# Fitting a minibinder to the sheet and loops of Loki profilin-2

An exposed beta sheet poses an awkward chemical problem. Its hydrophobic side chains lie among hydroxyls, backbone groups and charges that water already satisfies, so a binder has to cover the greasy parts without stranding the polar ones. That was the problem at this site on Loki profilin-2, from Lokiarchaeum sp.

Target sequence: MSEKIEGIIDDLLNVEENADAIAIIGKDGQIVTQTENWNVSNDLEIINELLNEKLALGEKGITSLSIQGIKYMIVENTEERKIGTNITGKGHVLICPIPIGGPGALIAYVNPRAGPRDLLFNVQEYAKKLINLI

Starting minibinder, 82 residues: SEAKEELKTFLELMVSAFAGGFTEMRNELSAVADEVVETGGANAEEDAERFFEIVREHGIDPENAKDNFRATLRELVEAVRQ

Structure prediction before any mutation:
Amino acid sequence: MSEKIEGIIDDLLNVEENADAIAIIGKDGQIVTQTENWNVSNDLEIINELLNEKLALGEKGITSLSIQGIKYMIVENTEERKIGTNITGKGHVLICPIPIGGPGALIAYVNPRAGPRDLLFNVQEYAKKLINLI
Amino acid sequence: SEAKEELKTFLELMVSAFAGGFTEMRNELSAVADEVVETGGANAEEDAERFFEIVREHGIDPENAKDNFRATLRELVEAVRQ
Repeated sequence: MSEKIEGIIDDLLNVEENADAIAIIGKDGQIVTQTENWNVSNDLEIINELLNEKLALGEKGITSLSIQGIKYMIVENTEERKIGTNITGKGHVLICPIPIGGPGALIAYVNPRAGPRDLLFNVQEYAKKLINLI
Repeated sequence: SEAKEELKTFLELMVSAFAGGFTEMRNELSAVADEVVETGGANAEEDAERFFEIVREHGIDPENAKDNFRATLRELVEAVRQ
């Protein structure tokens, strides 16, 4: 179980050079696993709030989150994807809910030189591989 | 100036965050960003609205970002004008 999930994460990191760290949130809102270079455990409350909020079209919702002390301004927030950017160039986060709308997710840290939207295809494809494993 | 470089860096980050490598959107947003930097934010509120109009035209809802974007832009523009 965990070995198969770890293999999917490793494959994603190999094909998506701009994703530097991964965390997987299960359907119960808990961490399934996270890469050694990232720890989101102290930030689960805001992550779960973001994954479980229900927004009408055009409604704002949560506008920022912090992960390991880095604050990200949310630039897109939909049931399919959530994107945050640190405004002093410390990187981005890309959250792909699993399934669409949550409650689980694949969360990727995106290096500061990349556009996080460019990673969507790979991240979403690999998130689909996790849907029956989490 | 240092303040102008910070303004430019912020705007480049925002262009990258919204458009990434999607050339048409990136070019359109970069043109707005370049105007803001060139004028030192003389029309910052109107330029922010133009930025968000382009974002919406490309199918992205900027509502979550608007307040933080405008607040940050105001701070940086104020620093440039001092």

All structures and binding outcomes described here were computed, not measured.

In the starting model, binder helix 1 laid F10, L13, M14, A17 and F18 across the target's sheet, around M73, V75, T85 and I87. The following binder loop reached target R117 and D118, while helix 4 met the target loop carrying K60 and T63. A script chose each round's substitutions and applied them to the best design so far.

## Round 1: N64->L/R70->E

Predicted binding with N64->L/R70->E worsened sharply. On binder helix 4, N64 had hydrogen-bonded to the backbone of target K60 and I62. Leucine still touched target K60 and N77, but its hydrocarbon side chain could not make those bonds. Binder position 70 had no lasting contact in either form, which made leucine the likelier culprit, though it was not tested alone. The starting design stayed.

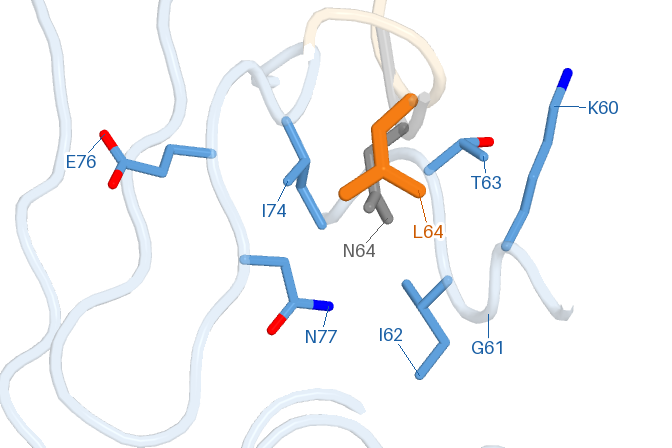
N64->L near target K60, I62 and N77, with the old side chain gray, the new one orange and target residues blue. In every panel, a dashed line is a polar contact in that particular model; some don't hold up in repeat predictions, and the text doesn't count them.

## Round 2: L13->T

Checked in silico, L13->T looked like an upgrade. On binder helix 1, leucine had rested against target I87 and G89. Threonine sat against target T85 instead, and binder T9 picked up a contact with target T88. This stretch of the target is rich in hydroxyls and backbone groups, so a side chain with some polarity may have suited it better than pure hydrocarbon. T13 was carried forward.

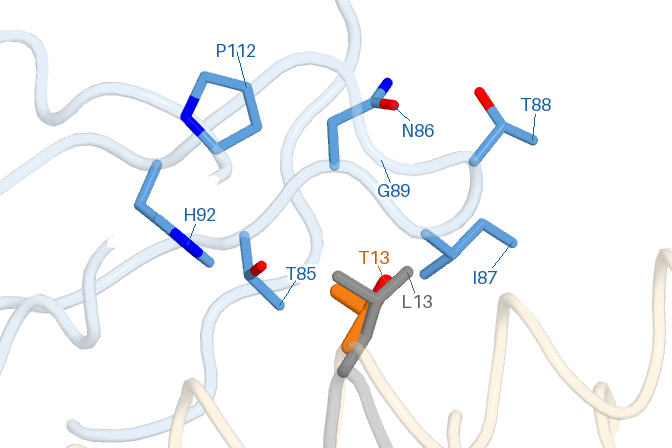
L13->T beside target T85, I87, T88 and G89.

## Round 3: T13->W

Introducing T13->W was predicted to leave binding about the same. Tryptophan hydrogen-bonded to target T85 and the N86 backbone, and spread over target G89, G91, H92 and P112. Meanwhile, binder T9 left target T88, and binder N64 lost its bond to the target K60 backbone. There was evidently room for a large ring, but gains and losses may have cancelled. Threonine stayed.

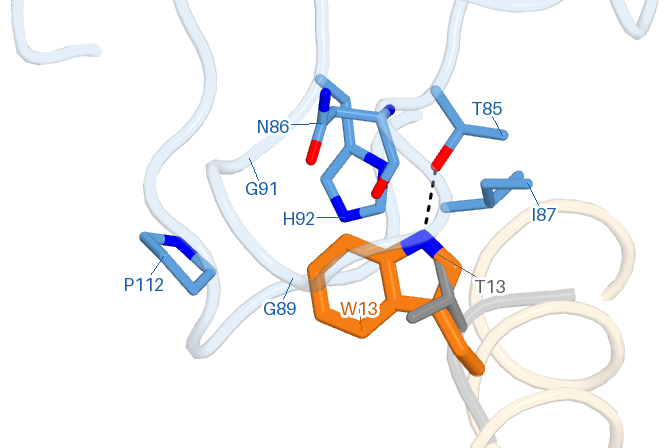
T13->W among target T85, N86, H92 and P112.

## Round 4: G21->E/F22->N/N64->Q/D67->E

With G21->E/F22->N/N64->Q/D67->E, the modelled binder held the target less firmly. In the binder loop, E21 kept the backbone bond to target D118 but brought a negative charge up against that aspartate, and N22 gave up a faint contact with target R117 and D118. On helix 4, Q64 and E67 preserved the hydrogen bond and salt bridge to target K60.

Binder F18 also lost its hold on target V75 and R117. Charge repulsion was a plausible cause, although no single substitution could be blamed. None was kept.

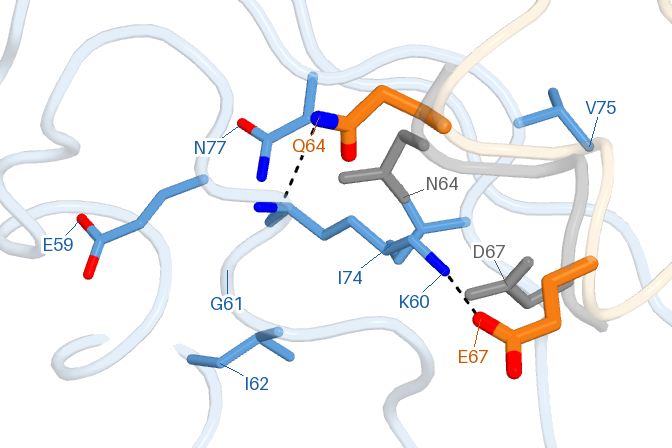
N64->Q/D67->E near target K60, I62 and N77.

## Round 5: G20->S/N64->L

Under G20->S/N64->L, the predicted interface became weaker. Binder G20 had only grazed the target, whereas serine rested on target G115 and hydrogen-bonded to the backbone of R117 and D118. Binder L64 touched target K60, E76 and N77 but again gave up the bond to the K60 backbone. Either that loss or the cost of replacing a flexible loop glycine could have outweighed the new bonds. Both substitutions were dropped.

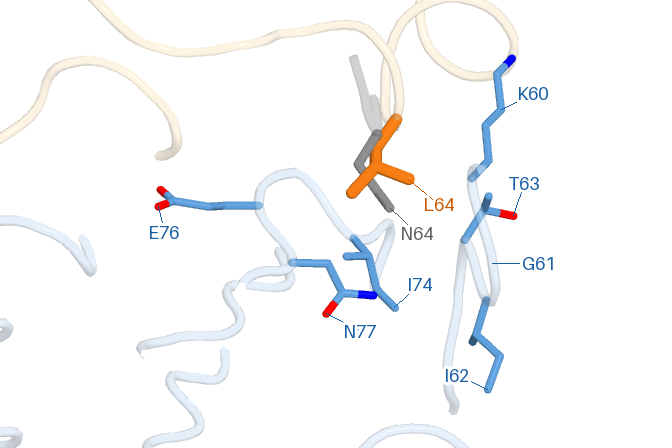
N64->L beside target K60, E76 and N77.

## Round 6: T13->S/N64->H

Computed binding with T13->S/N64->H improved. Binder S13 traded threonine's packing against target T85 for a hydrogen bond to the target N86 backbone. Binder H64 lay against target K60 and N77, without asparagine's bond to the K60 backbone.

A small hydroxyl may have fitted the edge of the sheet, and a flat polar ring the space beside the lysine, but their contributions could not be separated. Binder N68 lost its bond to the target T63 backbone, so that bond appeared dispensable. This became the best design so far.

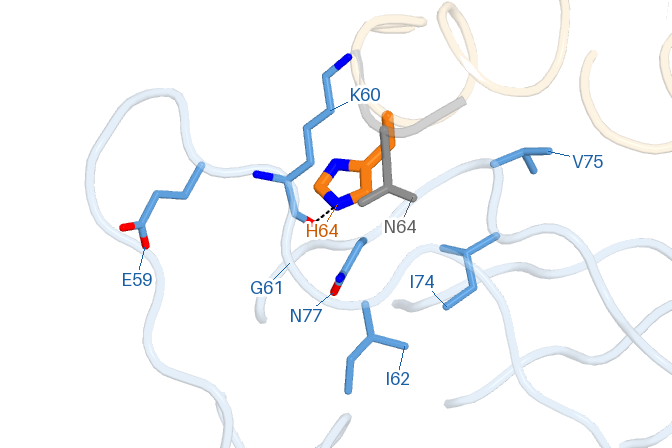
N64->H near target K60, I74 and N77.

## Round 7: M14->F/S16->A

In silico, M14->F/S16->A looked like a wash. On binder helix 1, methionine had touched target M73, and phenylalanine extended that reach to V75, T85 and I87. Binder position 16 only brushed target H92 and the stretch from A114 to P116, as either serine or alanine. An aromatic ring is a natural match for a hydrophobic sheet, and the contacts did not explain why it brought no gain. The pair was not adopted in this round.

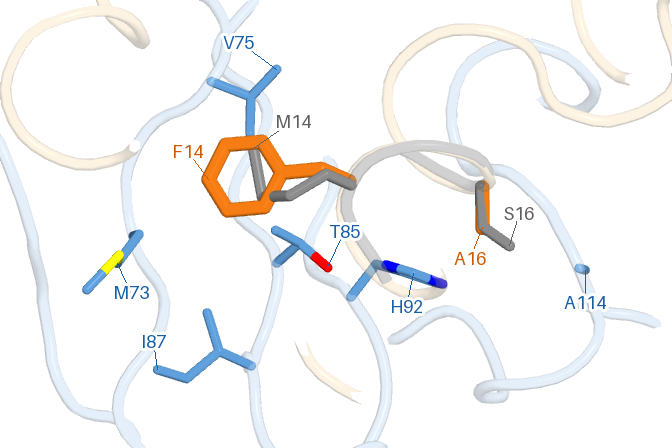
M14->F/S16->A over target M73, V75, T85, I87 and H92.

## Round 8: G21->S/F22->N/E24->R/R74->D

Introducing G21->S/F22->N/E24->R/R74->D left predicted binding essentially unchanged. Binder S21 kept its backbone bond to target D118 and added one from its hydroxyl, a good partner for a carboxylate. Binder N22 lost phenylalanine's light touch on the target, while positions 24 and 74, on helices 2 and 4, made no lasting contact before or after. Binder F18 slipped off target V75, perhaps offsetting the gain. The round 6 design stayed.

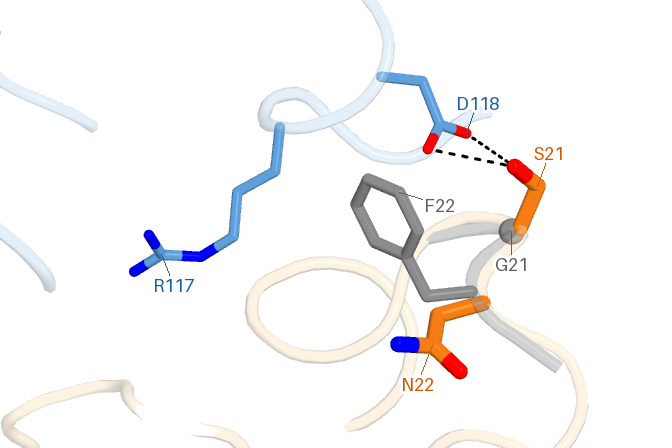
G21->S/F22->N beside target R117 and D118.

## Round 9: M14->F/S16->A/G21->S/E24->R

With M14->F/S16->A/G21->S/E24->R, the binder was predicted to hold the target slightly more firmly. Binder F14 again reached beyond target M73 to V75, T85 and I87, and binder S21 offered its hydroxyl to target D118. Binder A16 remained peripheral, and R24 made no steady contact.

This time binder F18 stayed on target V75, and binder N68 regained its bond to the target T63 backbone. Each substitution had already appeared in a neutral round, so small benefits may have added up. All four were carried forward.

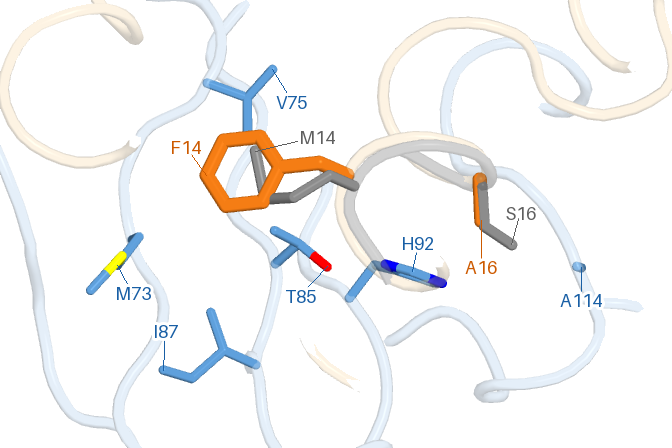
M14->F/S16->A facing target M73, V75, I87 and A114.

## Round 10: S13->N/A19->N

Under S13->N/A19->N, the computed interface became far weaker. Binder S13 had hydrogen-bonded to target T85 and N86, and binder A19 had just reached target D118. The variant could not be placed on the target with confidence, so there were no new contacts to show which helix 1 asparagine did the damage. Asparagine is a poor helix former, which may have contributed. Neither was kept.

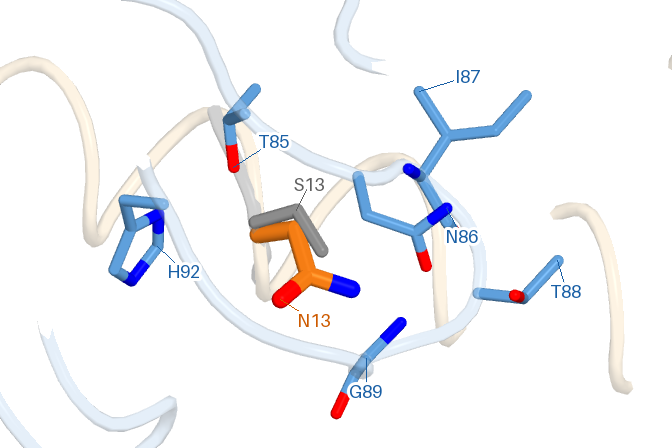
S13->N near target T85, N86 and H92.

## Round 11: A65->P

Predicted binding with A65->P held steady. On binder helix 4, proline rested against target V75 just as alanine had. Binder N68 shifted its hydrogen bond from the backbone of target T63 to the side chain, and binder F14 lost target I87. Proline often disrupts helices, but was probably tolerated because it sat near the start of this one. Alanine stayed.

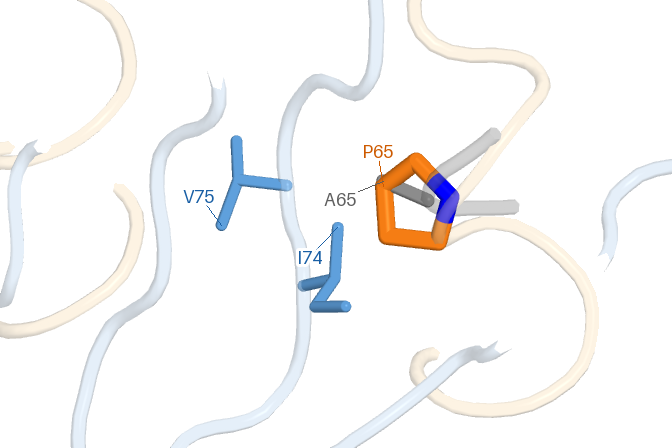
A65->P beside target I74 and V75.

## Round 12: T9->R/S13->T/H64->L/N68->E

Checked computationally, T9->R/S13->T/H64->L/N68->E looked like a major downgrade. Binder R9 kept the contact with target T88, but T13 lost serine's hydrogen bonds to target T85 and N86. Binder H64 had bonded to the target K60 backbone in the best design so far, whereas leucine offered only packing. Binder E68 exchanged the bond to target T63 for a salt bridge with target K71.

Binder F14 and A17 also came away from target V75. Losses along both helices probably outweighed the new charge pair, and the set was discarded.

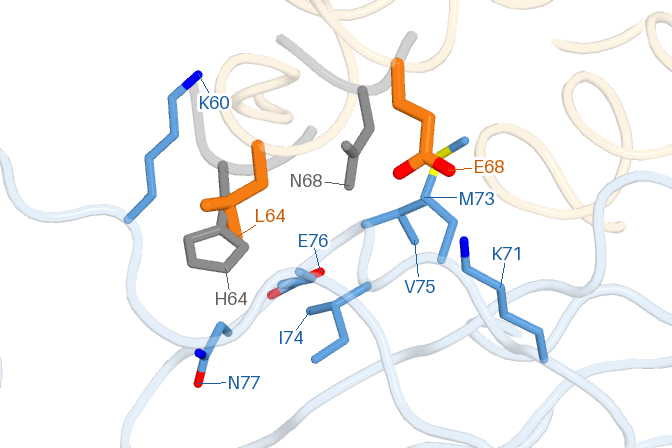
H64->L/N68->E near target K60, K71, M73 and N77.

## Round 13: F10->W/S21->I

Introducing F10->W/S21->I was predicted to lower binding greatly. Binder F10 had leaned on target I87 from helix 1, and loop residue S21 had hydrogen-bonded to target D118. No reliable arrangement of the new complex emerged, so any explanation was tentative. Tryptophan may have been too bulky, or isoleucine, branched and lacking a hydroxyl, may have fitted poorly beside the aspartate. Both were dropped.

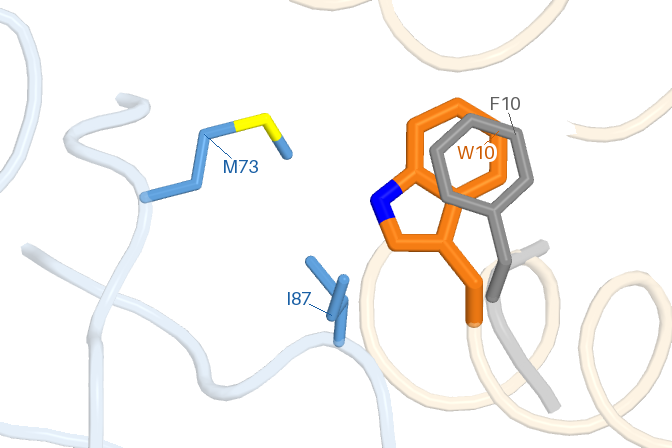
F10->W beside target M73 and I87.

## Round 14: F18->E/T72->K

With F18->E/T72->K, the modelled binder gripped the target less firmly. On binder helix 1, E18 kept the contact with target V75 and the backbone bond to R117, and added a salt bridge to that arginine. On helix 4, K72 lay against target M73 and I87, which threonine had only skimmed.

Binder F14, however, lost target T85 and I87. Both substitutions put charges beside the hydrophobic patch, where shedding water may have cost more than the salt bridge repaid. Neither was retained.

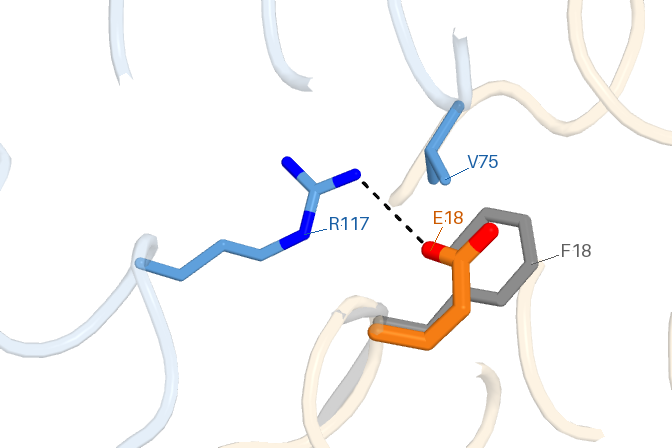
F18->E next to target V75 and R117.

## Round 15: G20->N

Under G20->N, the interface was predicted to become weaker. Where the binder's loop glycine had hardly met the target, asparagine lay against target R117 and hydrogen-bonded to its backbone and to D118. Yet binder F18 lost target V75, and binder N68 lost target M73.

Serine had also added bonds here in a losing design, and this time the substitution stood alone. Glycine may have allowed a loop shape that residues with side chains adopt less easily. It stayed.

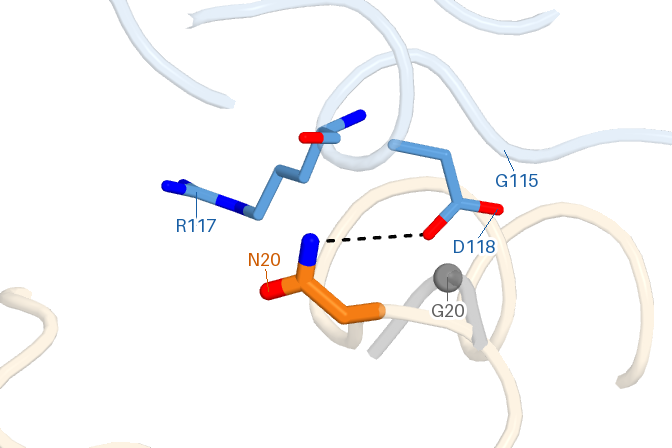
G20->N near target G115, R117 and D118.

## Round 16: H64->W/N68->H

Computed binding with H64->W/N68->H worsened. Binder W64 kept histidine's contacts with target K60 and N77 and spread onto L55, I74, V75 and E76. Binder H68 touched target T63 and M73 but lacked asparagine's bond to the T63 backbone. On helix 1, F14 lost target I87, while A17 and F18 lost target V75. The larger rings on helix 4 may have levered helix 1 away from the sheet. The pair was rejected.

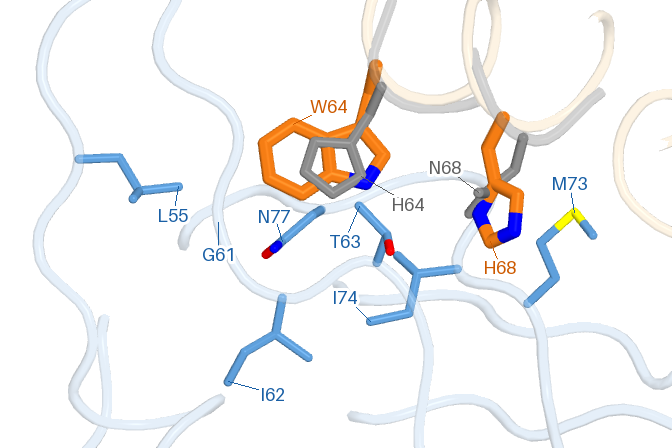
H64->W/N68->H among target L55, T63, M73, I74 and N77.

## What this target wants from a binder

The best design overall came from round 9 and was predicted to bind far better than the start. Its net substitutions were L13->S/M14->F/S16->A/G21->S/E24->R/N64->H.

Final sequence: SEAKEELKTFLESFVAAFAGSFTRMRNELSAVADEVVETGGANAEEDAERFFEIVREHGIDPEHAKDNFRATLRELVEAVRQ

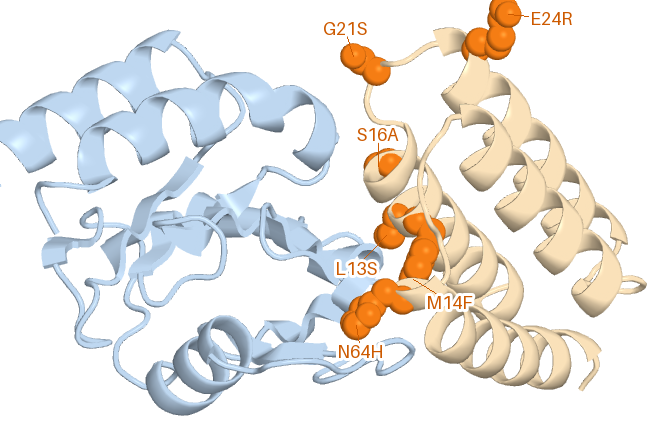
The whole final complex, with the target pale blue, the binder pale orange and side chains that differ from the start as orange spheres.

The predictions favored a hydrophobic face on binder helix 1, with F10, F14, A17 and F18 covering target M73, V75, T85 and I87, helped by A65 on helix 4. Methionine served about as well at binder position 14, as did proline at 65.

Around that face, they favored compact polar side chains: binder S13 at target T85 and N86, binder S21 at target D118, and binder N68 at target T63. At target K60, the binder's H64 supplied a polar ring and D67 a salt bridge. Binder position 20 did best as glycine. Most substitutions came in groups, so these preferences were better supported together than singly.

The predictions disfavored asparagine at binder position 20. They also went against combinations that put leucine at binder position 64, larger rings at 64 and 68, tryptophan at 10 with isoleucine at 21, asparagines at 13 and 19, an acid beside target D118, or charges against the hydrophobic patch. Extra contacts at the rim did not improve predicted binding when helix 1 lost part of its seat on the sheet.